A proline in a loop, flanked by an asparagine and a pair of glycines, marks the site on this bacterial VOC domain-containing protein, where loops and strands together face a nanobody. The structures and binding outcomes here are computed estimates, and only experiments could confirm them.

Target sequence: MGAHVIHFEVVGKDGPALQSFYSKVFDWTLDTNNPGGYGMYRPGDGEGIAGGIGASQDGGPGHVTFYVHAEDPEATLRRVEAAGGRVLMPLTEIAPETTIALFADPEGHVVGLM

Starting nanobody: QVQLQESGGGLVQAGGSLRLSCAASGTTYKIPVMGWYRQAPGKEREFVAAINRVGRTRYADSVKGRFTISRDNAKNTVYLQMNSLKPEDTAVYYCAVLFGGWSGAFSKTYWGQGTQVTVSS

Co-folded model of the target and the binder:
Amino acid sequence: MGAHVIHFEVVGKDGPALQSFYSKVFDWTLDTNNPGGYGMYRPGDGEGIAGGIGASQDGGPGHVTFYVHAEDPEATLRRVEAAGGRVLMPLTEIAPETTIALFADPEGHVVGLM
Amino acid sequence: QVQLQESGGGLVQAGGSLRLSCAASGTTYKIPVMGWYRQAPGKEREFVAAINRVGRTRYADSVKGRFTISRDNAKNTVYLQMNSLKPEDTAVYYCAVLFGGWSGAFSKTYWGQGTQVTVSS
Repeated sequence: MGAHVIHFEVVGKDGPALQSFYSKVFDWTLDTNNPGGYGMYRPGDGEGIAGGIGASQDGGPGHVTFYVHAEDPEATLRRVEAAGGRVLMPLTEIAPETTIALFADPEGHVVGLM
Repeated sequence: QVQLQESGGGLVQAGGSLRLSCAASGTTYKIPVMGWYRQAPGKEREFVAAINRVGRTRYADSVKGRFTISRDNAKNTVYLQMNSLKPEDTAVYYCAVLFGGWSGAFSKTYWGQGTQVTVSS
């Protein structure tokens, strides 16, 4: 009954440089055809976790994080708080039909939930 | 609902200039990235330019030095100044806005209806 990690994310100051780094190290092909230039990685043959490499769009330093899918995100956020975490952004519609939340674990690492 | 209204397209002679604008409405969320794509007949839609909220820009190689993108955050409006236009710039130009730009996988791109730019030789 464990929830799944469905996406990883690496965001930094120089998106193209990061995208070049990961492509060279791991032989990834990244799809950057979007307004933000975010490099989409999809694992071959259905093994592994999809994710993306890109630039911070707000001038911040970026992050390395992952997103977990929860069947009941509201209940999961309550469990986060009960376990010593902190809700940073409650479930928020960031686009039509797309709702996510962000929380911090007890050591302050930011993790996504959807 | 997000609504995008493009304007400024038209017919121009080669070497001329046009300025496109696109106003976004129907949202309370700040728009992280705004930009332009274009599509010529029989070709796939291609990236032209984008600008984020802090003013960082990206351009396709084919337009660098000729096109300039800018935005007015207070009006949620993006502009594309197109100078030294060539016949190969002829296309439908689409405004594009990206929400949720801190996560590319969960970000959504919204498109305008398009505005025709025709550059005659």

Numbering runs sequentially along each chain, with no antibody scheme. Substitutions are always in the nanobody, and each variant is compared with the incumbent, the best design so far.

Consider R58N, in CDR2, where the arginine hydrogen-bonds to the backbone of target P35. Does it raise, lower or preserve predicted binding? It lowers it. No reliable pose emerges, perhaps because asparagine is too short to reach that backbone.

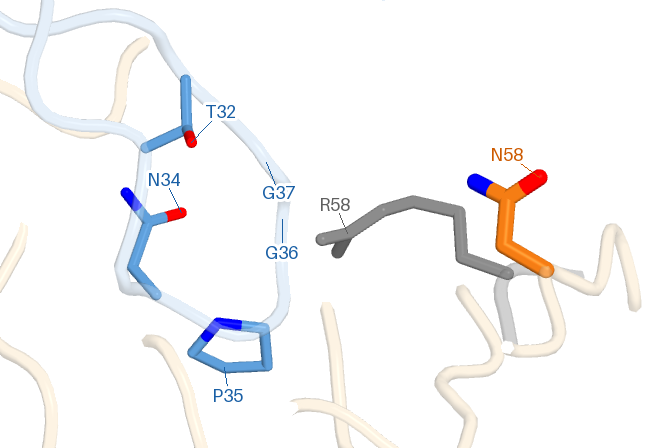
R58N near target N34, P35 and G36, with the old side chain gray, the new one orange and target residues blue. Each close-up shows one of several predicted models, with close polar atoms joined by dashes; the text counts only contacts that most of the models share.

V33 in CDR1 rests on target P35, G36 and Q57, while the backbone of G104 in CDR3 hydrogen-bonds to target E9. Is V33L+G104P predicted to bind worse than the incumbent? Yes, far worse, and its placement is uncertain. Proline restricts the backbone and has no amide hydrogen to donate, but neither substitution is tested alone.

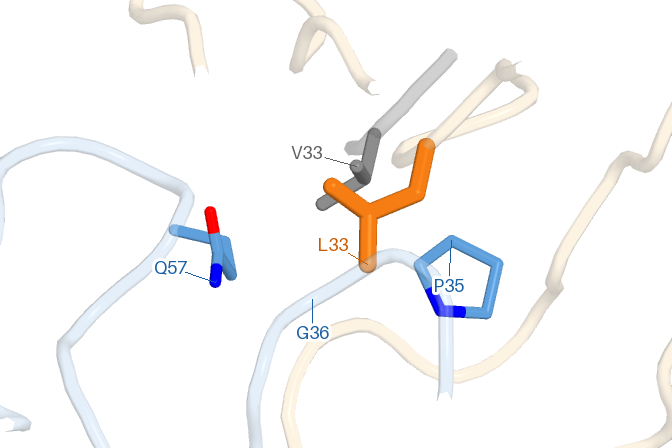
V33L beside target P35, G36 and Q57.

In CDR3, W102 lies against target M89, I94 and I100, and A105 against target H7. Does W102F+A105L weaken or strengthen the modelled grip? Neither, it is essentially unchanged. Phenylalanine keeps the same partners and leucine adds target G51, while nanobody G104 loses its bond to target E9. A smaller ring seems adequate on this hydrophobic patch. The starting design stays.

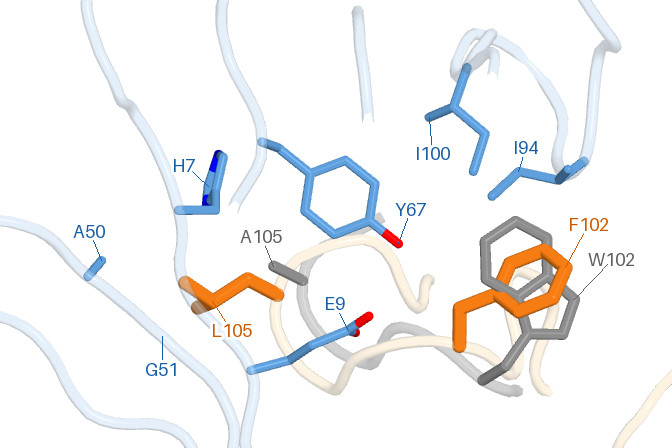
W102F+A105L with target H7, G51, I94 and I100.

N52 in CDR2 touches target Q57 and hydrogen-bonds to both its backbone and its side chain. Does predicted binding survive N52L intact? No, it weakens. The model finds no dependable pose, plausibly because leucine, though similar in size, cannot make either bond.

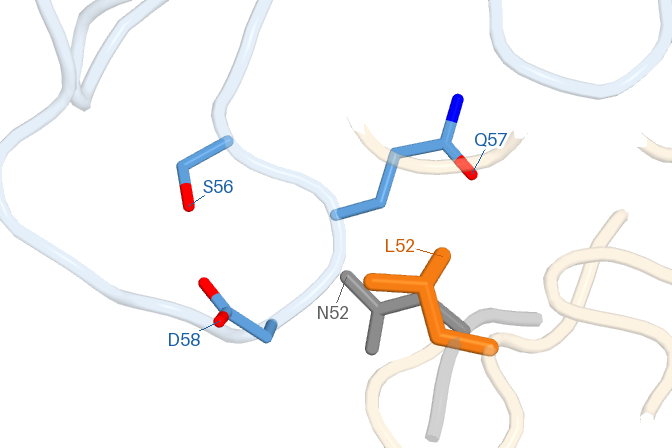
N52L near target S56, Q57 and D58.

Consider Y110H, where the CDR3 tyrosine leans on target P96. Does predicted binding rise, fall or hold? It holds, and the incumbent stays. Histidine still meets P96, suggesting that another flat ring can serve. Nanobody G104 again lets go of target E9.

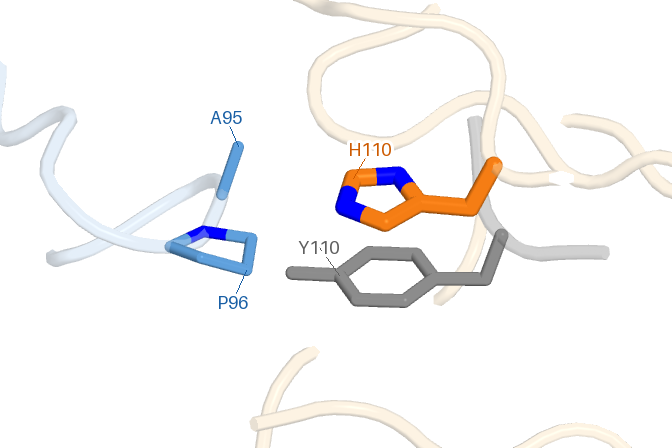
Y110H beside target A95 and P96.

R56 in CDR2 only grazes target S56. Is R56S expected to bind worse than the incumbent? No, they are comparable, so it is not adopted. Serine makes no lasting contact, but there was probably little to lose. The bond from nanobody G104 to target E9 disappears here too.

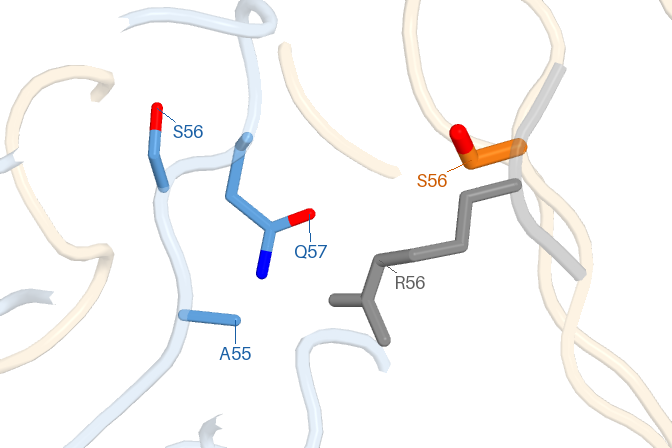
R56S near target A55, S56 and Q57.

S103 in CDR3 hydrogen-bonds to target E9 and touches Y67, while Y110 sits on target P96. What does S103R+Y110F do to the modelled grip? It leaves it much the same, and the incumbent remains. Arginine contacts target H63 instead, and phenylalanine keeps P96. Nanobody G104 and A105 lose target E9 and H7, suggesting that this part of the loop can rearrange at little cost.

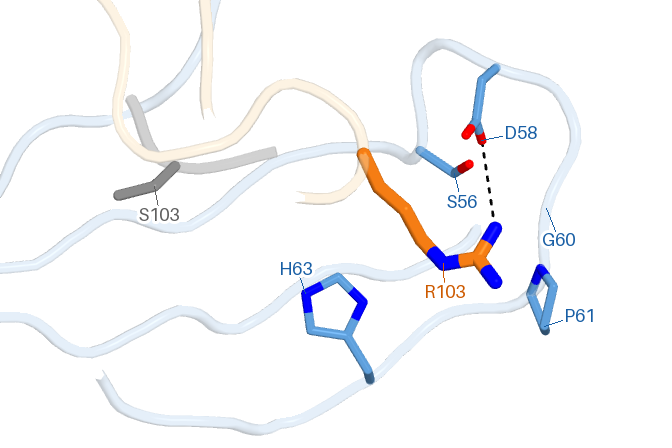
S103R near target D58, P61 and H63, with the old binder laid onto the new pose.

V33 contacts target P35, G36 and Q57. Does predicted binding survive V33W intact? Yes, and it improves, making this the incumbent. Tryptophan covers P35 and G36, while nanobody R58 gains target G36 and L98 gains target N34. A broad ring probably suits the proline and the exposed glycine backbone, enough to outweigh lost contacts from nanobody positions 33 and 52 to target Q57 and from G104 to target E9.

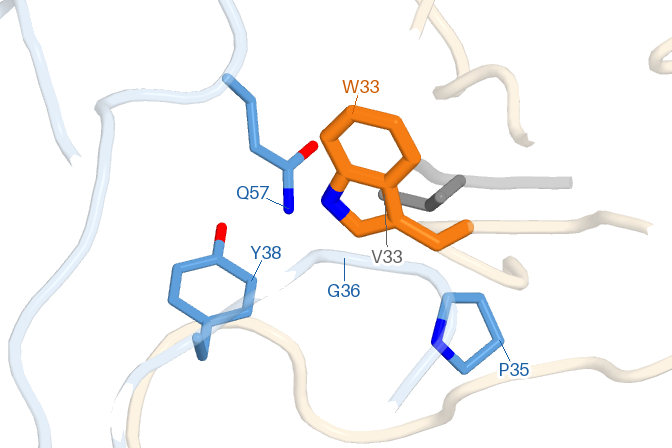
V33W with target P35, G36, Y38 and Q57.

Consider Y29V+G101V. Y29 in CDR1 hydrogen-bonds to target E93 and lies along E93 through P96, whereas G101 in CDR3 has no stable partner. Does the pair raise, lower or preserve predicted binding? It raises it, and both are carried forward. V29 keeps target E93, I94 and A95 without the hydrogen bond, and V101 reaches I94. That new hydrophobic contact may help, though this variant cannot separate the two effects.

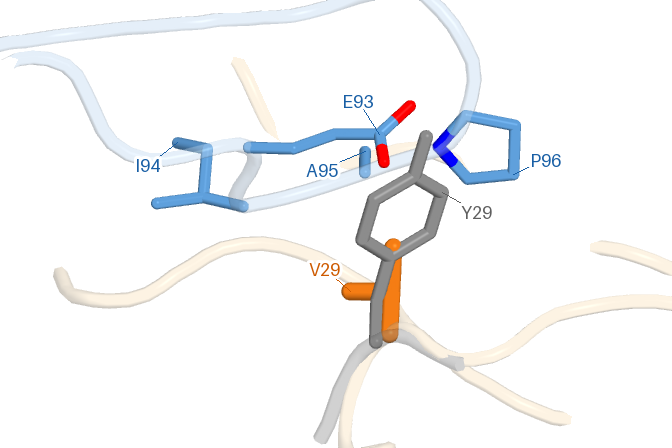
Y29V alongside target E93, I94, A95 and P96.

F99 in CDR3 now covers target A95 and P96. Is F99L predicted to bind worse than the incumbent? Yes, worse. Leucine retains only A95, and probably fits this surface less well than a flat ring does.

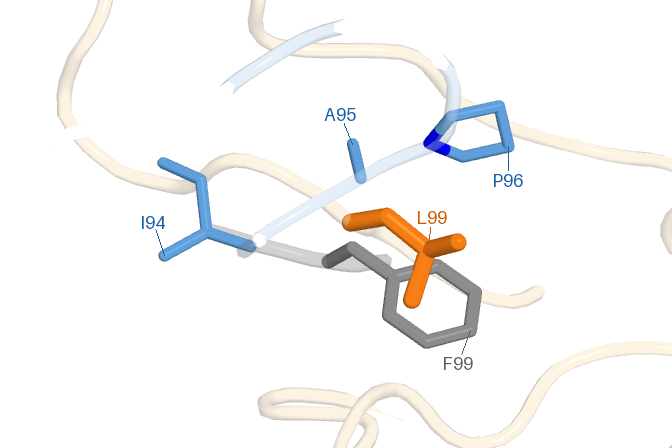
F99L beside target I94, A95 and P96.

G100 in CDR3 shares a backbone-to-backbone hydrogen bond with target I94, and Y110 rests on target P96. Does G100A+Y110S loosen or tighten the modelled grip? It loosens it greatly, leaving no trustworthy pose. A methyl group might disturb the backbone pairing, and serine lacks the ring that histidine and phenylalanine supplied. Either or both could be responsible.

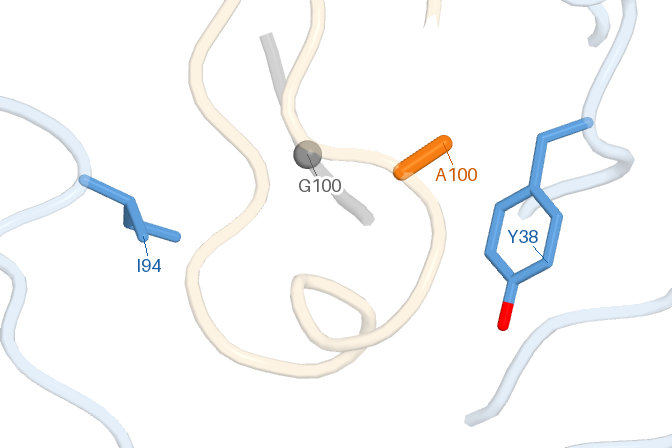
G100A near target Y38 and I94.

P32 in CDR1 just brushes target Q57. Does predicted binding survive P32N intact? Yes, and it improves, so this variant becomes the incumbent. Asparagine hydrogen-bonds to Q57, and nanobody A105 gains target Y38. The likely benefit is a polar partner for the glutamine, which proline could not provide.

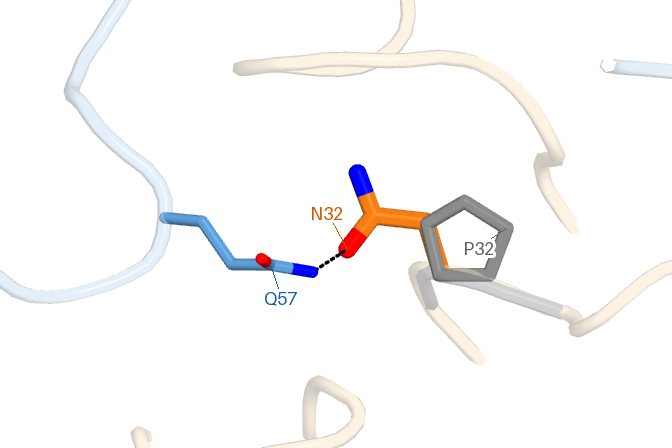
P32N beside target Q57.

Consider F99L in this new background, where phenylalanine still spans target A95 and P96. Does predicted binding rise, fall or hold? It falls. This time leucine keeps both partners, so the contacts alone do not explain the drop. The ring may simply fit more closely.

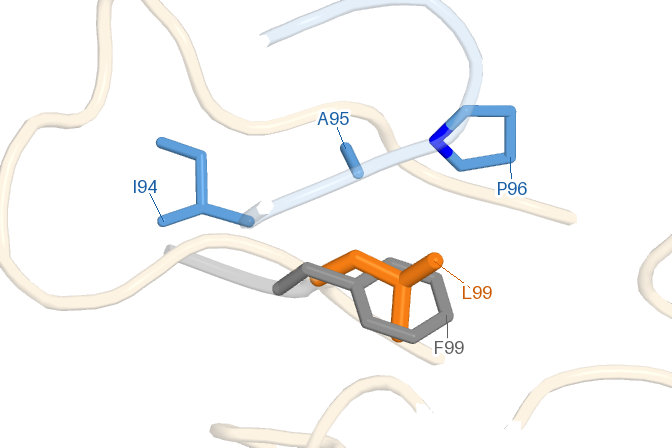
F99L with target I94, A95 and P96.

In CDR3, L98 touches target N34 and P35, and F99 touches target A95 and P96. Is L98E+F99L expected to bind worse than the incumbent? Yes, worse. Glutamate keeps P35 and hydrogen-bonds to the target G36 backbone, while L99 keeps only P96. Nanobody W102 gains target Q57 and I100, but V29 loses target E93, and Y37 loses packing against target N33 and N34. Burying a charge could be costly, yet F99L is already unfavorable alone, so glutamate's effect is unclear.

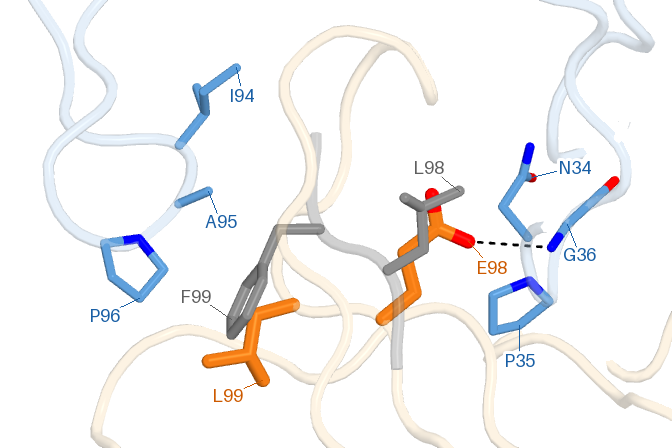
L98E+F99L with target N34, P35, G36, A95 and P96.

R56 in CDR2 now lies against target D58, and T109 in CDR3 against target P35. Does R56S+T109Y weaken or strengthen the modelled grip? It weakens it sharply. Serine scarcely reaches target Q57, and tyrosine meets N34 instead of P35. The bulky ring may fit poorly there. However, R56S was tolerated before the arginine had this acidic partner, so it may now share the blame.

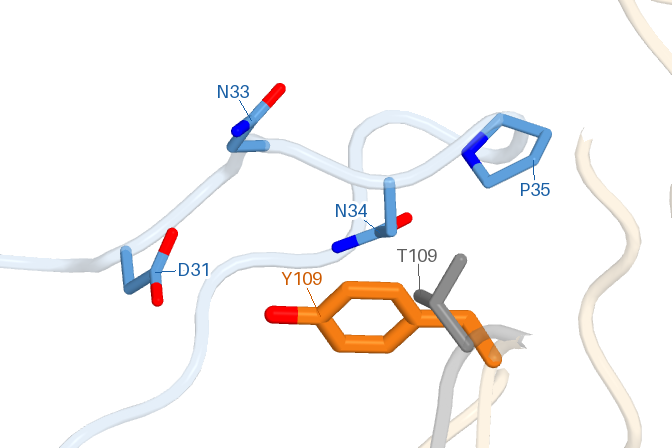
T109Y near target N33, N34 and P35.

V29 in CDR1 contacts target E93, I94 and A95. Does predicted binding survive the reversion V29Y intact? Yes, intact, and the incumbent keeps valine. Tyrosine regains the hydrogen bond to E93 and the contact with P96, but nanobody A96 loses target P35 and G100 loses its bond to target I94. These may cancel out, and the tie hints that G101V drove the earlier paired gain.

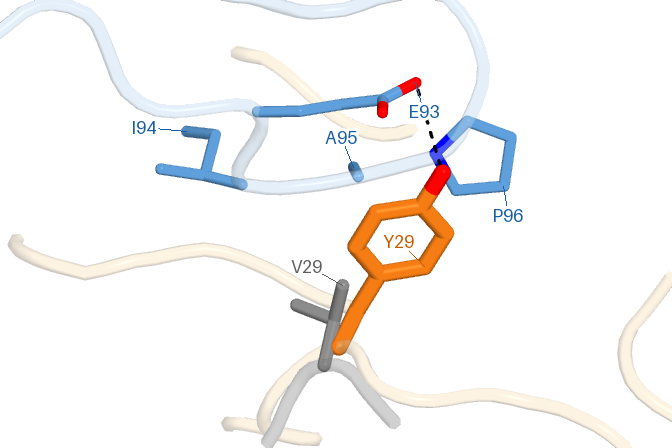
V29Y alongside target E93, I94, A95 and P96.

Consider F106W. This CDR3 phenylalanine nestles among target H7, Y67, I94, T98 and M114, and its backbone hydrogen-bonds to T98. Does the substitution raise, lower or preserve predicted binding? It preserves it, and phenylalanine stays. Tryptophan keeps all those contacts, so the pocket apparently accepts a larger ring without rewarding it.

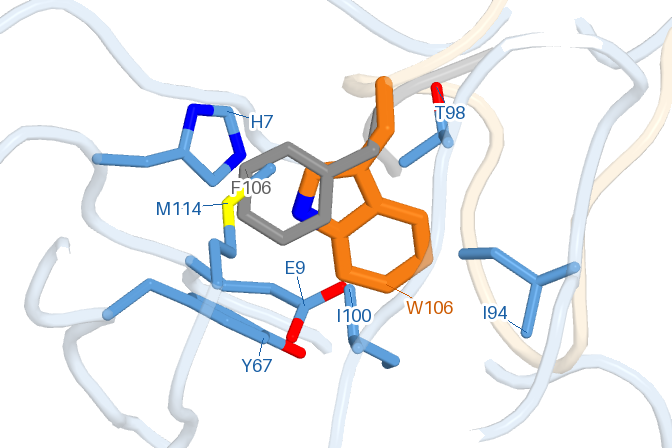
F106W among target H7, Y67, I94, T98 and M114.

The best design overall carries Y29V+P32N+V33W+G101V. It has a confidently modelled interface and is predicted to bind far better than the starting nanobody.

Final nanobody: QVQLQESGGGLVQAGGSLRLSCAASGTTVKINWMGWYRQAPGKEREFVAAINRVGRTRYADSVKGRFTISRDNAKNTVYLQMNSLKPEDTAVYYCAVLFGVWSGAFSKTYWGQGTQVTVSS

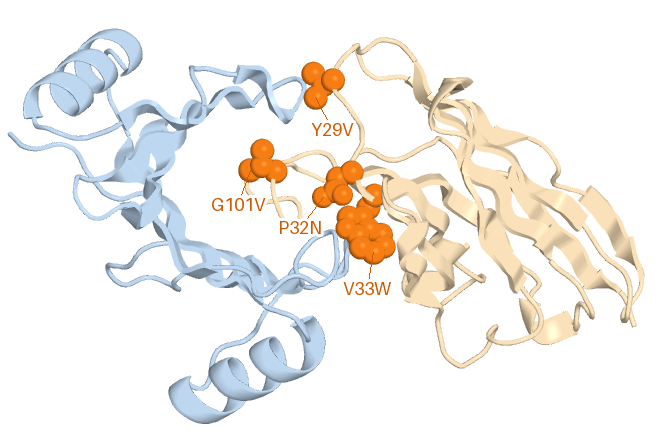
The final complex, with the target pale blue, the nanobody pale orange and the side chains that differ from the start as orange spheres.

The predictions favor a binder that surrounds the target's P35 loop, with a broad aromatic at nanobody position 33, a long hydrogen-bond donor at 58, and Y37, L98 and T109 alongside. Target Q57 is best met by polar side chains, here asparagines at nanobody positions 32 and 52. Along target I94 through P96, they favor a small hydrophobe at 101, phenylalanine at 99, a ring at 110 and retention of G100 with its backbone bond. Either phenylalanine or tryptophan at 106 fills the pocket by target Y67 and M114, while position 29 is tolerant and bonds to target E9 appear dispensable.

The predictions argue against shortening nanobody R58 to asparagine or putting leucine at 52 or 99. They also disfavor V33L+G104P, G100A+Y110S, L98E+F99L and R56S+T109Y, though each of those warnings applies to the pair as a whole.